The starting design is a nanobody of 122 residues, modelled against a DUF3781 domain-containing protein from Flavobacteriales.

Target: MKNYKKELIDKIGYTELVYGRIKKKLTLDFTNDKIEELILAIISETDEHDFIKTGKNIYITDNIRNIRLTINSYTNRIITADKLNKIKNAKNKQIS

Starting nanobody: QVQLVESGGGSVQPGESLRLSCQASGRIISKSFMAWYRQAPGKQRELVARITVDGGSNYGDSAWGRFTISRDNTRNTVYLQMTSLNVEDTAVYYCNGFRTEYVGGLLAYDYWGRGTQVTVSS

Modelled complex:
């Protein structure tokens, strides 16, 4: 496996609309520059062996920050970022 | 209390080089996404260079091919090597450190230096 992480960190691209999408999905009041820094930090701090390719998309899941990135592998553009809600969405409260 | 202090700015002629340094008062550089931004009079602050915790780098359009960001975690310092300087590079250059953690929600730490002036003129 080639070091795709380093290429992605160097080349990742952002469309104008993606900043608003990410801010809304993550409920963040960040400037566009800070959104970019968050995205790059997630990519850098996730083991490349844990990147999941499905079709043309790469998914990077950061369980520490509770965020998943969706990136187009052909263009290296971020498509979206989402909160990881699987514990809350599953309603796995066994006692109550 | 974390403080970032830039140094190495000054006045140079077009075509010359400068090396900027940024040092932190606490041991935060090895844990932080680090960056250089700049702001020229009458312009918005713009990205110059970024370096991840693991040493990956990403550059703004204005810096491509001429500037290099690096970090030295043992000296708690981040550098910006600037070459082939021109008048359009005249600005205040700011060091920035950024990290996040998840504590019931996403918490961000955003550290800024006070800047160092770089002036390129004949």
């Amino acid at each position: 496996m080639k070091n795709y992480k380093k290429e992605l960190i160097d080349k990742i691209g952002y469309t104008e609309l993606v900043y608003g999408r990410i801010k809304k999905k993550l409920t963040l009041d960040f400037t566009n520059d800070k959104i970019e820094e968050l995205i790059l930090a997630i990519i850098s701090e996730t083991d490349e062996h844990d990147f999941i390719k499905t079709g043309k998309n790469i998914y990077i899941t950061d369980n520490i920050r509770n965020i998943r990135l969706t990136i187009n592998s052909y263009t290296n553009r971020i498509i979206t970022a989402d909160k990881l809600n699987k514990i809350k969405n599953a309603k796995n409260k066994q006692i109550s | 209390q974390v403080q970032l202090v830039e140094s190495g700015g000054g006045s140079v002629q077009p075509g010359e080089s400068l090396r900027l340094s940024c040092q932190a008062s606490g041991r935060i550089i090895s844990k932080s996404f680090m960056a250089w931004y700049r702001q020229a009079p009458g312009k918005q602050r713009e990205l110059v260079a970024r370096i991840t915790v693991d040493g990956g780098s990403n550059y703004g359009d204005s810096a491509w091919g001429r500037f290099t960001i690096s970090r030295d975690n043992t000296r708690n310092t981040v550098y910006l090597q600037m070459t082939s300087l021109n008048v359009e590079d005249t600005a205040v250059y700011y060091c920035n450190g950024f990290r996040t953690e998840y504590v019931g929600g996403l918490l961000a730490y955003d550290y800024w230096g006070r800047g160092t002036q770089v002036t390129v003129s004949s």

All structures and binding effects described here come from prediction, not measurement. Numbering runs sequentially along each chain, without an antibody scheme.

The nanobody sits mainly against a target helix running through Asp33 to Glu45. Its Phe33, in CDR1, lies on the target's Glu37, Leu40 and Ala41, while framework Tyr37 and CDR2's Arg50 meet the helix's acidic groups. CDR3 covers the target's Lys34 and Leu38 and extends to Arg65 and Asn66. Each round makes one swap in the template, the best nanobody so far.

## Round 1: phenylalanine 98 to glutamate

With phenylalanine 98 changed to glutamate, the predicted grip on the target loosens sharply. In CDR3, Phe98 rests against the target's Phe30, Lys34, Glu37 and Leu38, whereas the variant cannot be placed reliably. A carboxylate is probably ill suited to a partly nonpolar site beside Glu37.

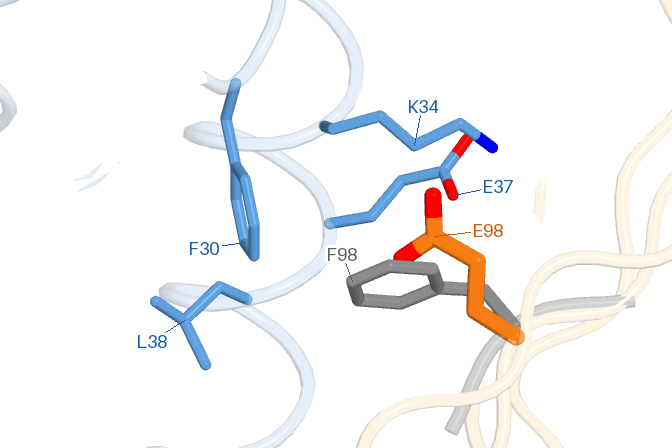
Phenylalanine 98 to glutamate, laid onto the template's pose near Phe30, Lys34, Glu37 and Leu38, with the old side chain gray, the new one orange and target residues blue. Each close-up shows one of several predicted models, with close polar atoms joined by dashes; only those that persist from model to model count as bonds in the text.

## Round 2: serine 57 to threonine

For serine 57 to threonine, the computed verdict is an improvement. Both versions of this CDR2 residue only graze the target's Ile9 and Asp10, and the binder's Phe98 loses contact with the target's Phe30. The contacts do not explain the gain. Thr57 enters the template.

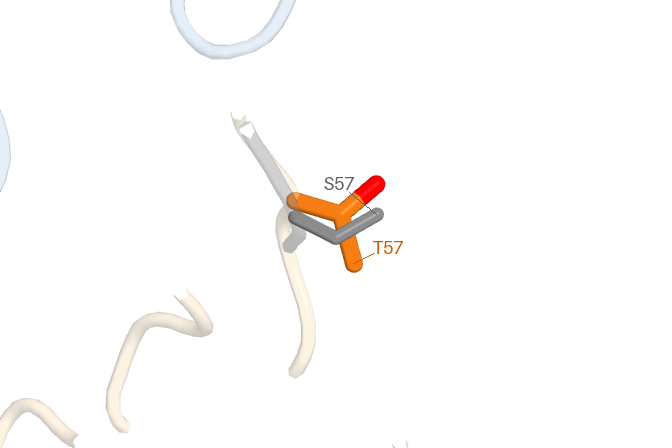
Serine 57 to threonine, with no target residue close enough to draw.

## Round 3: arginine 50 to histidine

Once arginine 50 becomes histidine, the modelled interaction weakens greatly. Arg50 forms salt bridges with the target's Asp33, Glu36 and Glu37 and a hydrogen bond to the Asp33 backbone. No dependable pose emerges with histidine, which is shorter and mostly neutral, and so presumably cannot serve this acidic cluster.

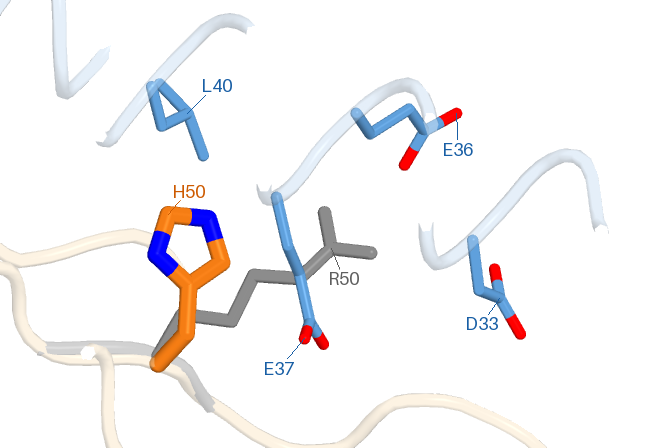
Arginine 50 to histidine, laid onto the template's pose near target Asp33, Glu36, Glu37 and Leu40.

## Round 4: aspartate 54 to histidine

Relative to the template, aspartate 54 to histidine seems to leave predicted complex formation about the same. In CDR2, Asp54 touches and hydrogen-bonds to the target's Ser44; histidine leans on Glu45 instead. The binder's Phe98 regains the target's Phe30, while its Thr52 loses a contact with Ile9. These exchanges may cancel, and Asp54 stays.

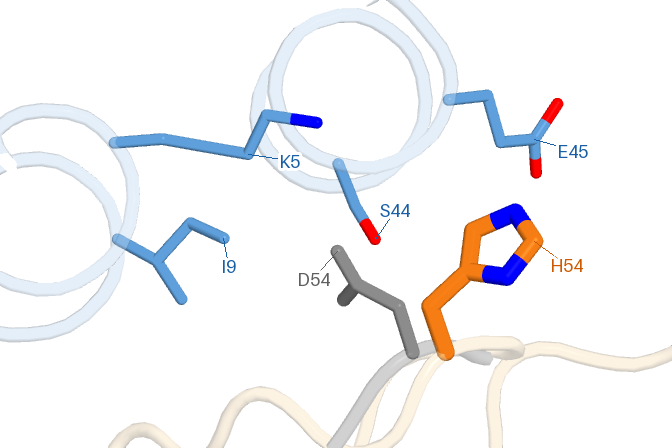
Aspartate 54 to histidine, with target Lys5, Ile9, Ser44 and Glu45.

## Round 5: valine 53 to lysine

According to the structural model, valine 53 to lysine increases binding. Val53, in CDR2, scarcely reaches the target's Ser44 and Glu45. The longer lysine lies against Glu45 and forms a salt bridge with it. Either packing or charge could account for the gain, and Lys53 is carried forward.

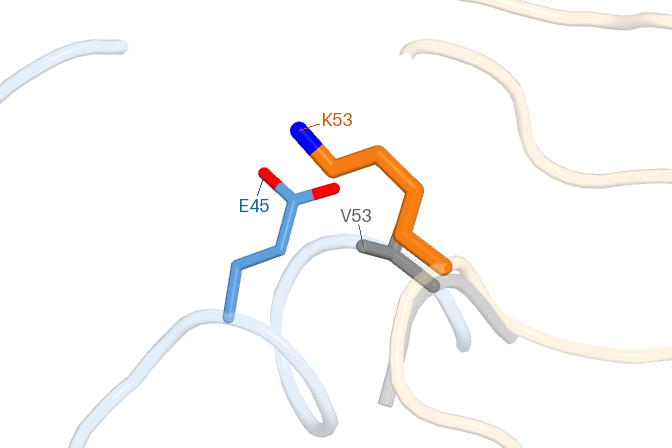
Valine 53 to lysine, with target Glu45.

## Round 6: threonine 57 to asparagine

Carrying the swap of threonine 57 to asparagine, the binder is impaired in predicted binding. Asparagine, like threonine, merely brushes the target's Ile9 and Asp10, so the contacts offer no explanation. Threonine's branched side chain may better support the local backbone, and it is retained.

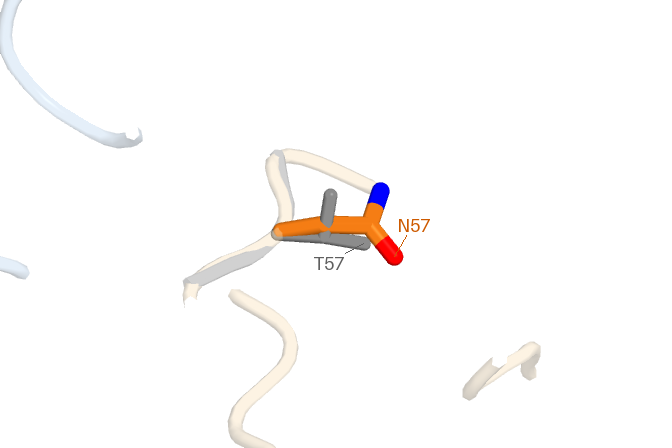
Threonine 57 to asparagine, with no target residue near enough to show.

## Round 7: phenylalanine 33 to leucine

Changing phenylalanine 33 to leucine tightens the computed grip. Leucine keeps the ring's contacts with the target's Glu37 and Leu40 but gives up Ala41. The binder's Asp54 gains a hydrogen bond to the target's Ser44, although its Asp110 now lies near the like-charged Glu37. A smaller nonpolar group may let the helix settle more comfortably. Leu33 joins the template.

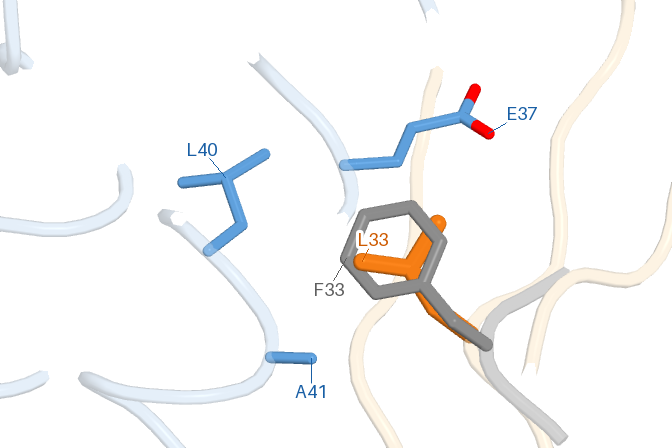
Phenylalanine 33 to leucine, with target Glu37, Leu40 and Ala41.

## Round 8: phenylalanine 98 to isoleucine

In the prediction, phenylalanine 98 to isoleucine is a major setback. Isoleucine still touches the target's Lys34 and Glu37 but loses Leu38, which the binder's Thr100 now contacts. Taken with the glutamate result, this suggests that the site needs the ring's size and shape as well as its nonpolar character.

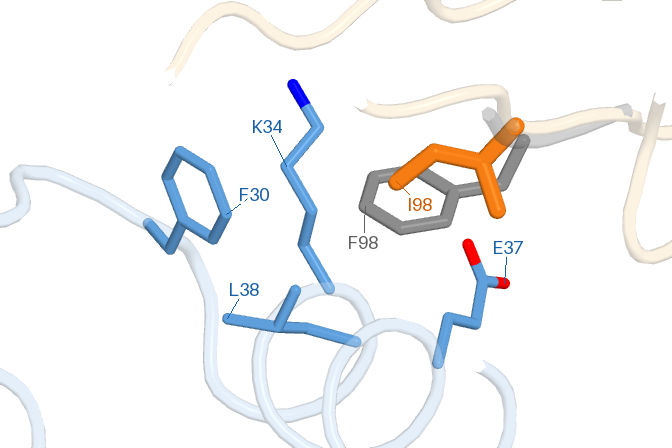
Phenylalanine 98 to isoleucine, with target Phe30, Lys34, Glu37 and Leu38.

## Round 9: threonine 52 to asparagine

When threonine 52 gives way to asparagine, the predicted interaction weakens. Thr52, in CDR2, rests on the target's Ile9 and Ser44; asparagine keeps Ser44 but trades Ile9 for Leu40. Threonine's methyl group plausibly suits these nonpolar neighbours better than an amide does, and Thr52 remains.

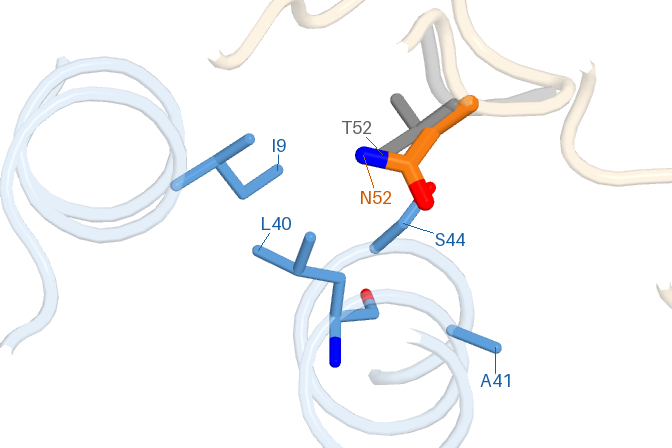
Threonine 52 to asparagine, with target Ile9, Leu40, Ala41 and Ser44.

## Round 10: leucine 33 to aspartate

Against the template, leucine 33 to aspartate appears to strongly disfavor complex formation in the model. Leucine covers the target's Glu37 and Leu40, while the variant's placement is too uncertain to assign contacts. Aspartate likely removes nonpolar packing and brings a repelling charge close to Glu37.

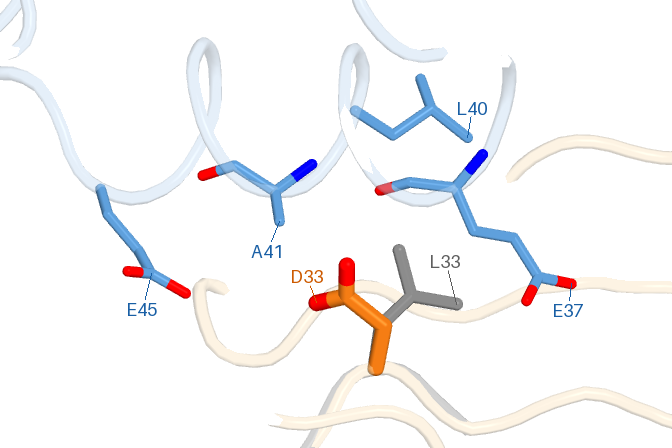
Leucine 33 to aspartate, laid onto the template's pose near target Glu37, Leu40, Ala41 and Glu45.

## Round 11: lysine 53 to isoleucine

The model indicates that lysine 53 to isoleucine leaves binding essentially unaffected. The salt bridge to the target's Glu45 disappears, but packing against that residue survives. The earlier gain over valine may therefore owe more to reach than to charge. Lys53 stays.

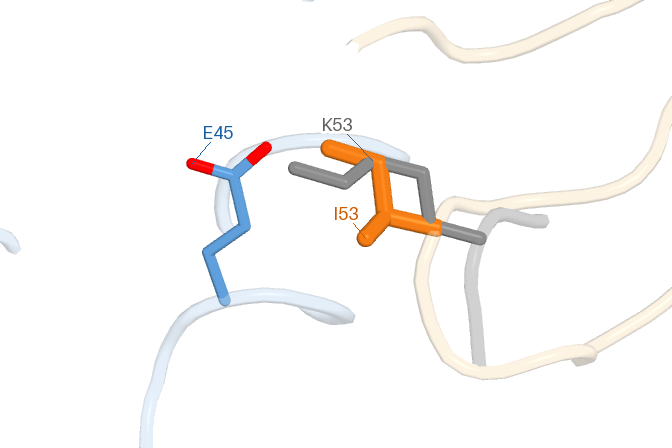
Lysine 53 to isoleucine, with target Glu45.

## Round 12: tyrosine 102 to glutamate

With tyrosine 102 swapped to glutamate, the binder is about unchanged in expected binding. Tyr102, in CDR3, lies against the target's Arg65 and Asn66 and hydrogen-bonds to the latter. Glutamate only skims these two and Ile64, suggesting that the tyrosine's contacts contribute little. The template is kept.

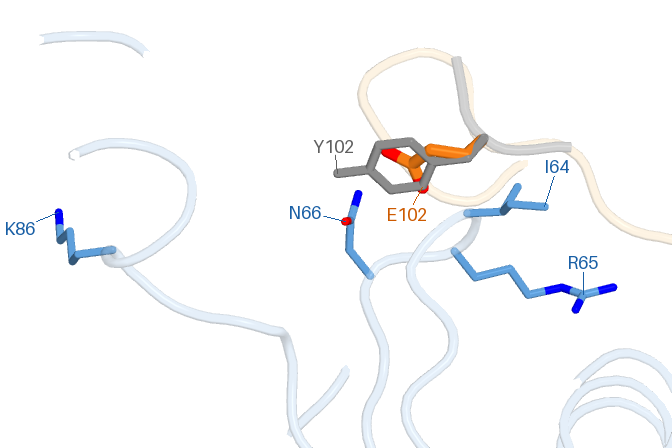
Tyrosine 102 to glutamate, with target Ile64, Arg65, Asn66 and Lys86.

## Round 13: tyrosine 102 to lysine

The modelled grip of the tyrosine 102 to lysine variant neither tightens nor loosens appreciably. Lysine touches the target's Arg65 and loses both the packing and the hydrogen bond at Asn66. Opposite charges fare alike here, perhaps because solvent screens them. Tyr102 remains.

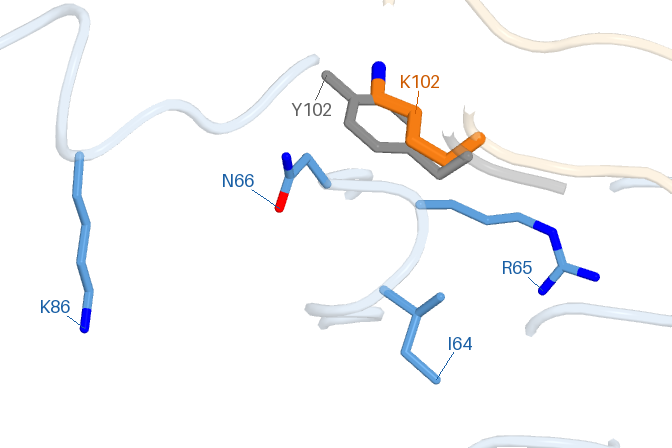
Tyrosine 102 to lysine, with target Ile64, Arg65, Asn66 and Lys86.

## Round 14: lysine 53 to leucine

Lysine 53 to leucine comes out as a predicted neutral change. Leucine rests on the target's Glu45 without the salt bridge, and the binder's Asp54 gains a backbone hydrogen bond with the target's Ser44. As with isoleucine, reaching Glu45 seems sufficient. The template keeps lysine.

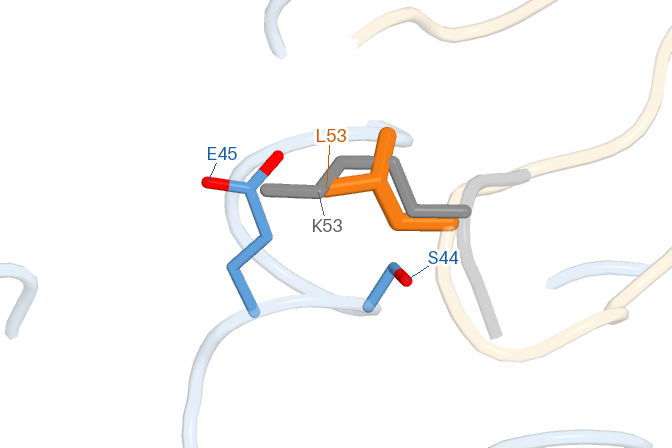
Lysine 53 to leucine, with target Ser44 and Glu45.

## Round 15: leucine 33 to tyrosine

After leucine 33 is changed to tyrosine, the computed interaction weakens severely. Tyrosine leaves the target's Glu37 and Leu40 for Ala41, Ser44 and Glu45, hydrogen-bonding to the last. The binder's Arg50 loses its salt bridge to the target's Asp33, its Lys53 no longer packs against Glu45, and its Thr52 shifts from Ile9 to Leu40. The hydroxyl-bearing ring seems to disturb more than its new bond repays, so Leu33 stays.

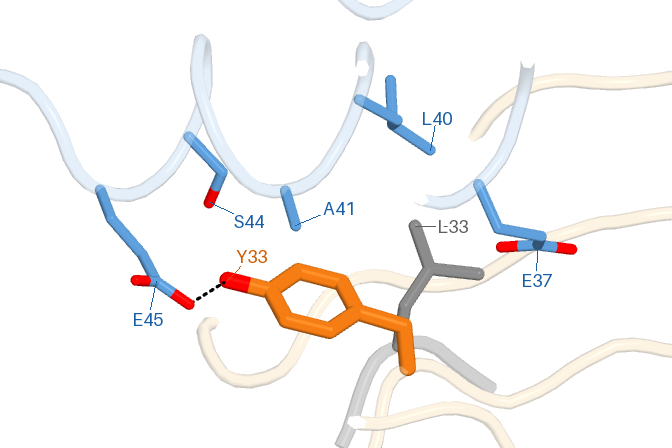
Leucine 33 to tyrosine, with target Glu37, Leu40, Ala41, Ser44 and Glu45.

## Round 16: tyrosine 102 to leucine

Compared with the template, tyrosine 102 to leucine seems to have little effect on predicted complex formation. Leucine preserves the packing against the target's Arg65 and Asn66 but cannot form the side-chain hydrogen bond, which again looks dispensable. The template is unchanged.

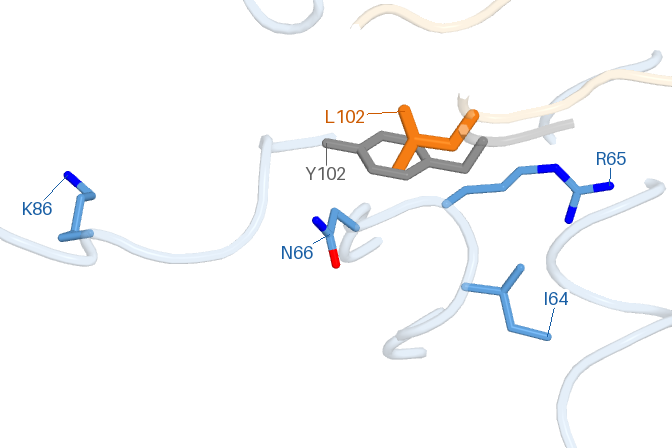
Tyrosine 102 to leucine, with target Ile64, Arg65, Asn66 and Lys86.

## What the target asks of a binder

The best design is the template from round 7, carrying Leu33, Lys53 and Thr57. Its modelled interface is confident, and its predicted binding is far better than that of the starting design.

Final nanobody: QVQLVESGGGSVQPGESLRLSCQASGRIISKSLMAWYRQAPGKQRELVARITKDGGTNYGDSAWGRFTISRDNTRNTVYLQMTSLNVEDTAVYYCNGFRTEYVGGLLAYDYWGRGTQVTVSS

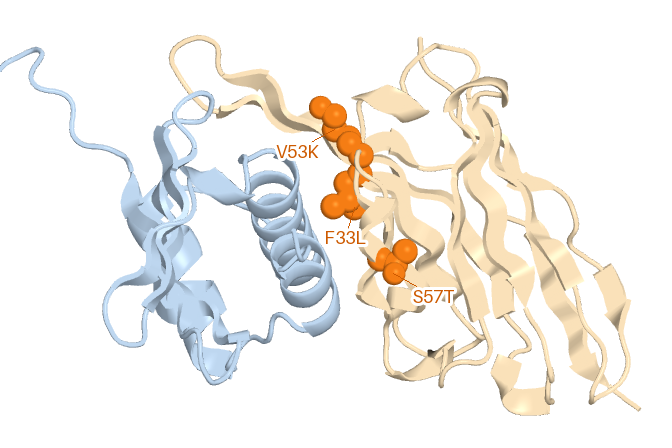
The whole final complex, with the target pale blue, the binder pale orange and the side chains that differ from the start as orange spheres.

The predictions favor a binder built around three positions. Arg50 supplies a long, positive side chain to the target's Asp33, Glu36 and Glu37. Phe98 lays an aromatic ring across the target's Lys34, Glu37 and Leu38. Binder position 33 needs a nonpolar group over the target's Glu37 and Leu40, with leucine preferred to phenylalanine.

Around this core, the predictions favor threonine at binder positions 52 and 57, and a side chain at 53 that reaches the target's Glu45, whether lysine, isoleucine or leucine. Position 54 accepts histidine, and 102 tolerates acidic, basic and nonpolar replacements.

They argue against acidic residues at binder positions 33 and 98, tyrosine at 33, isoleucine at 98, histidine at 50, and asparagine at 52 or 57.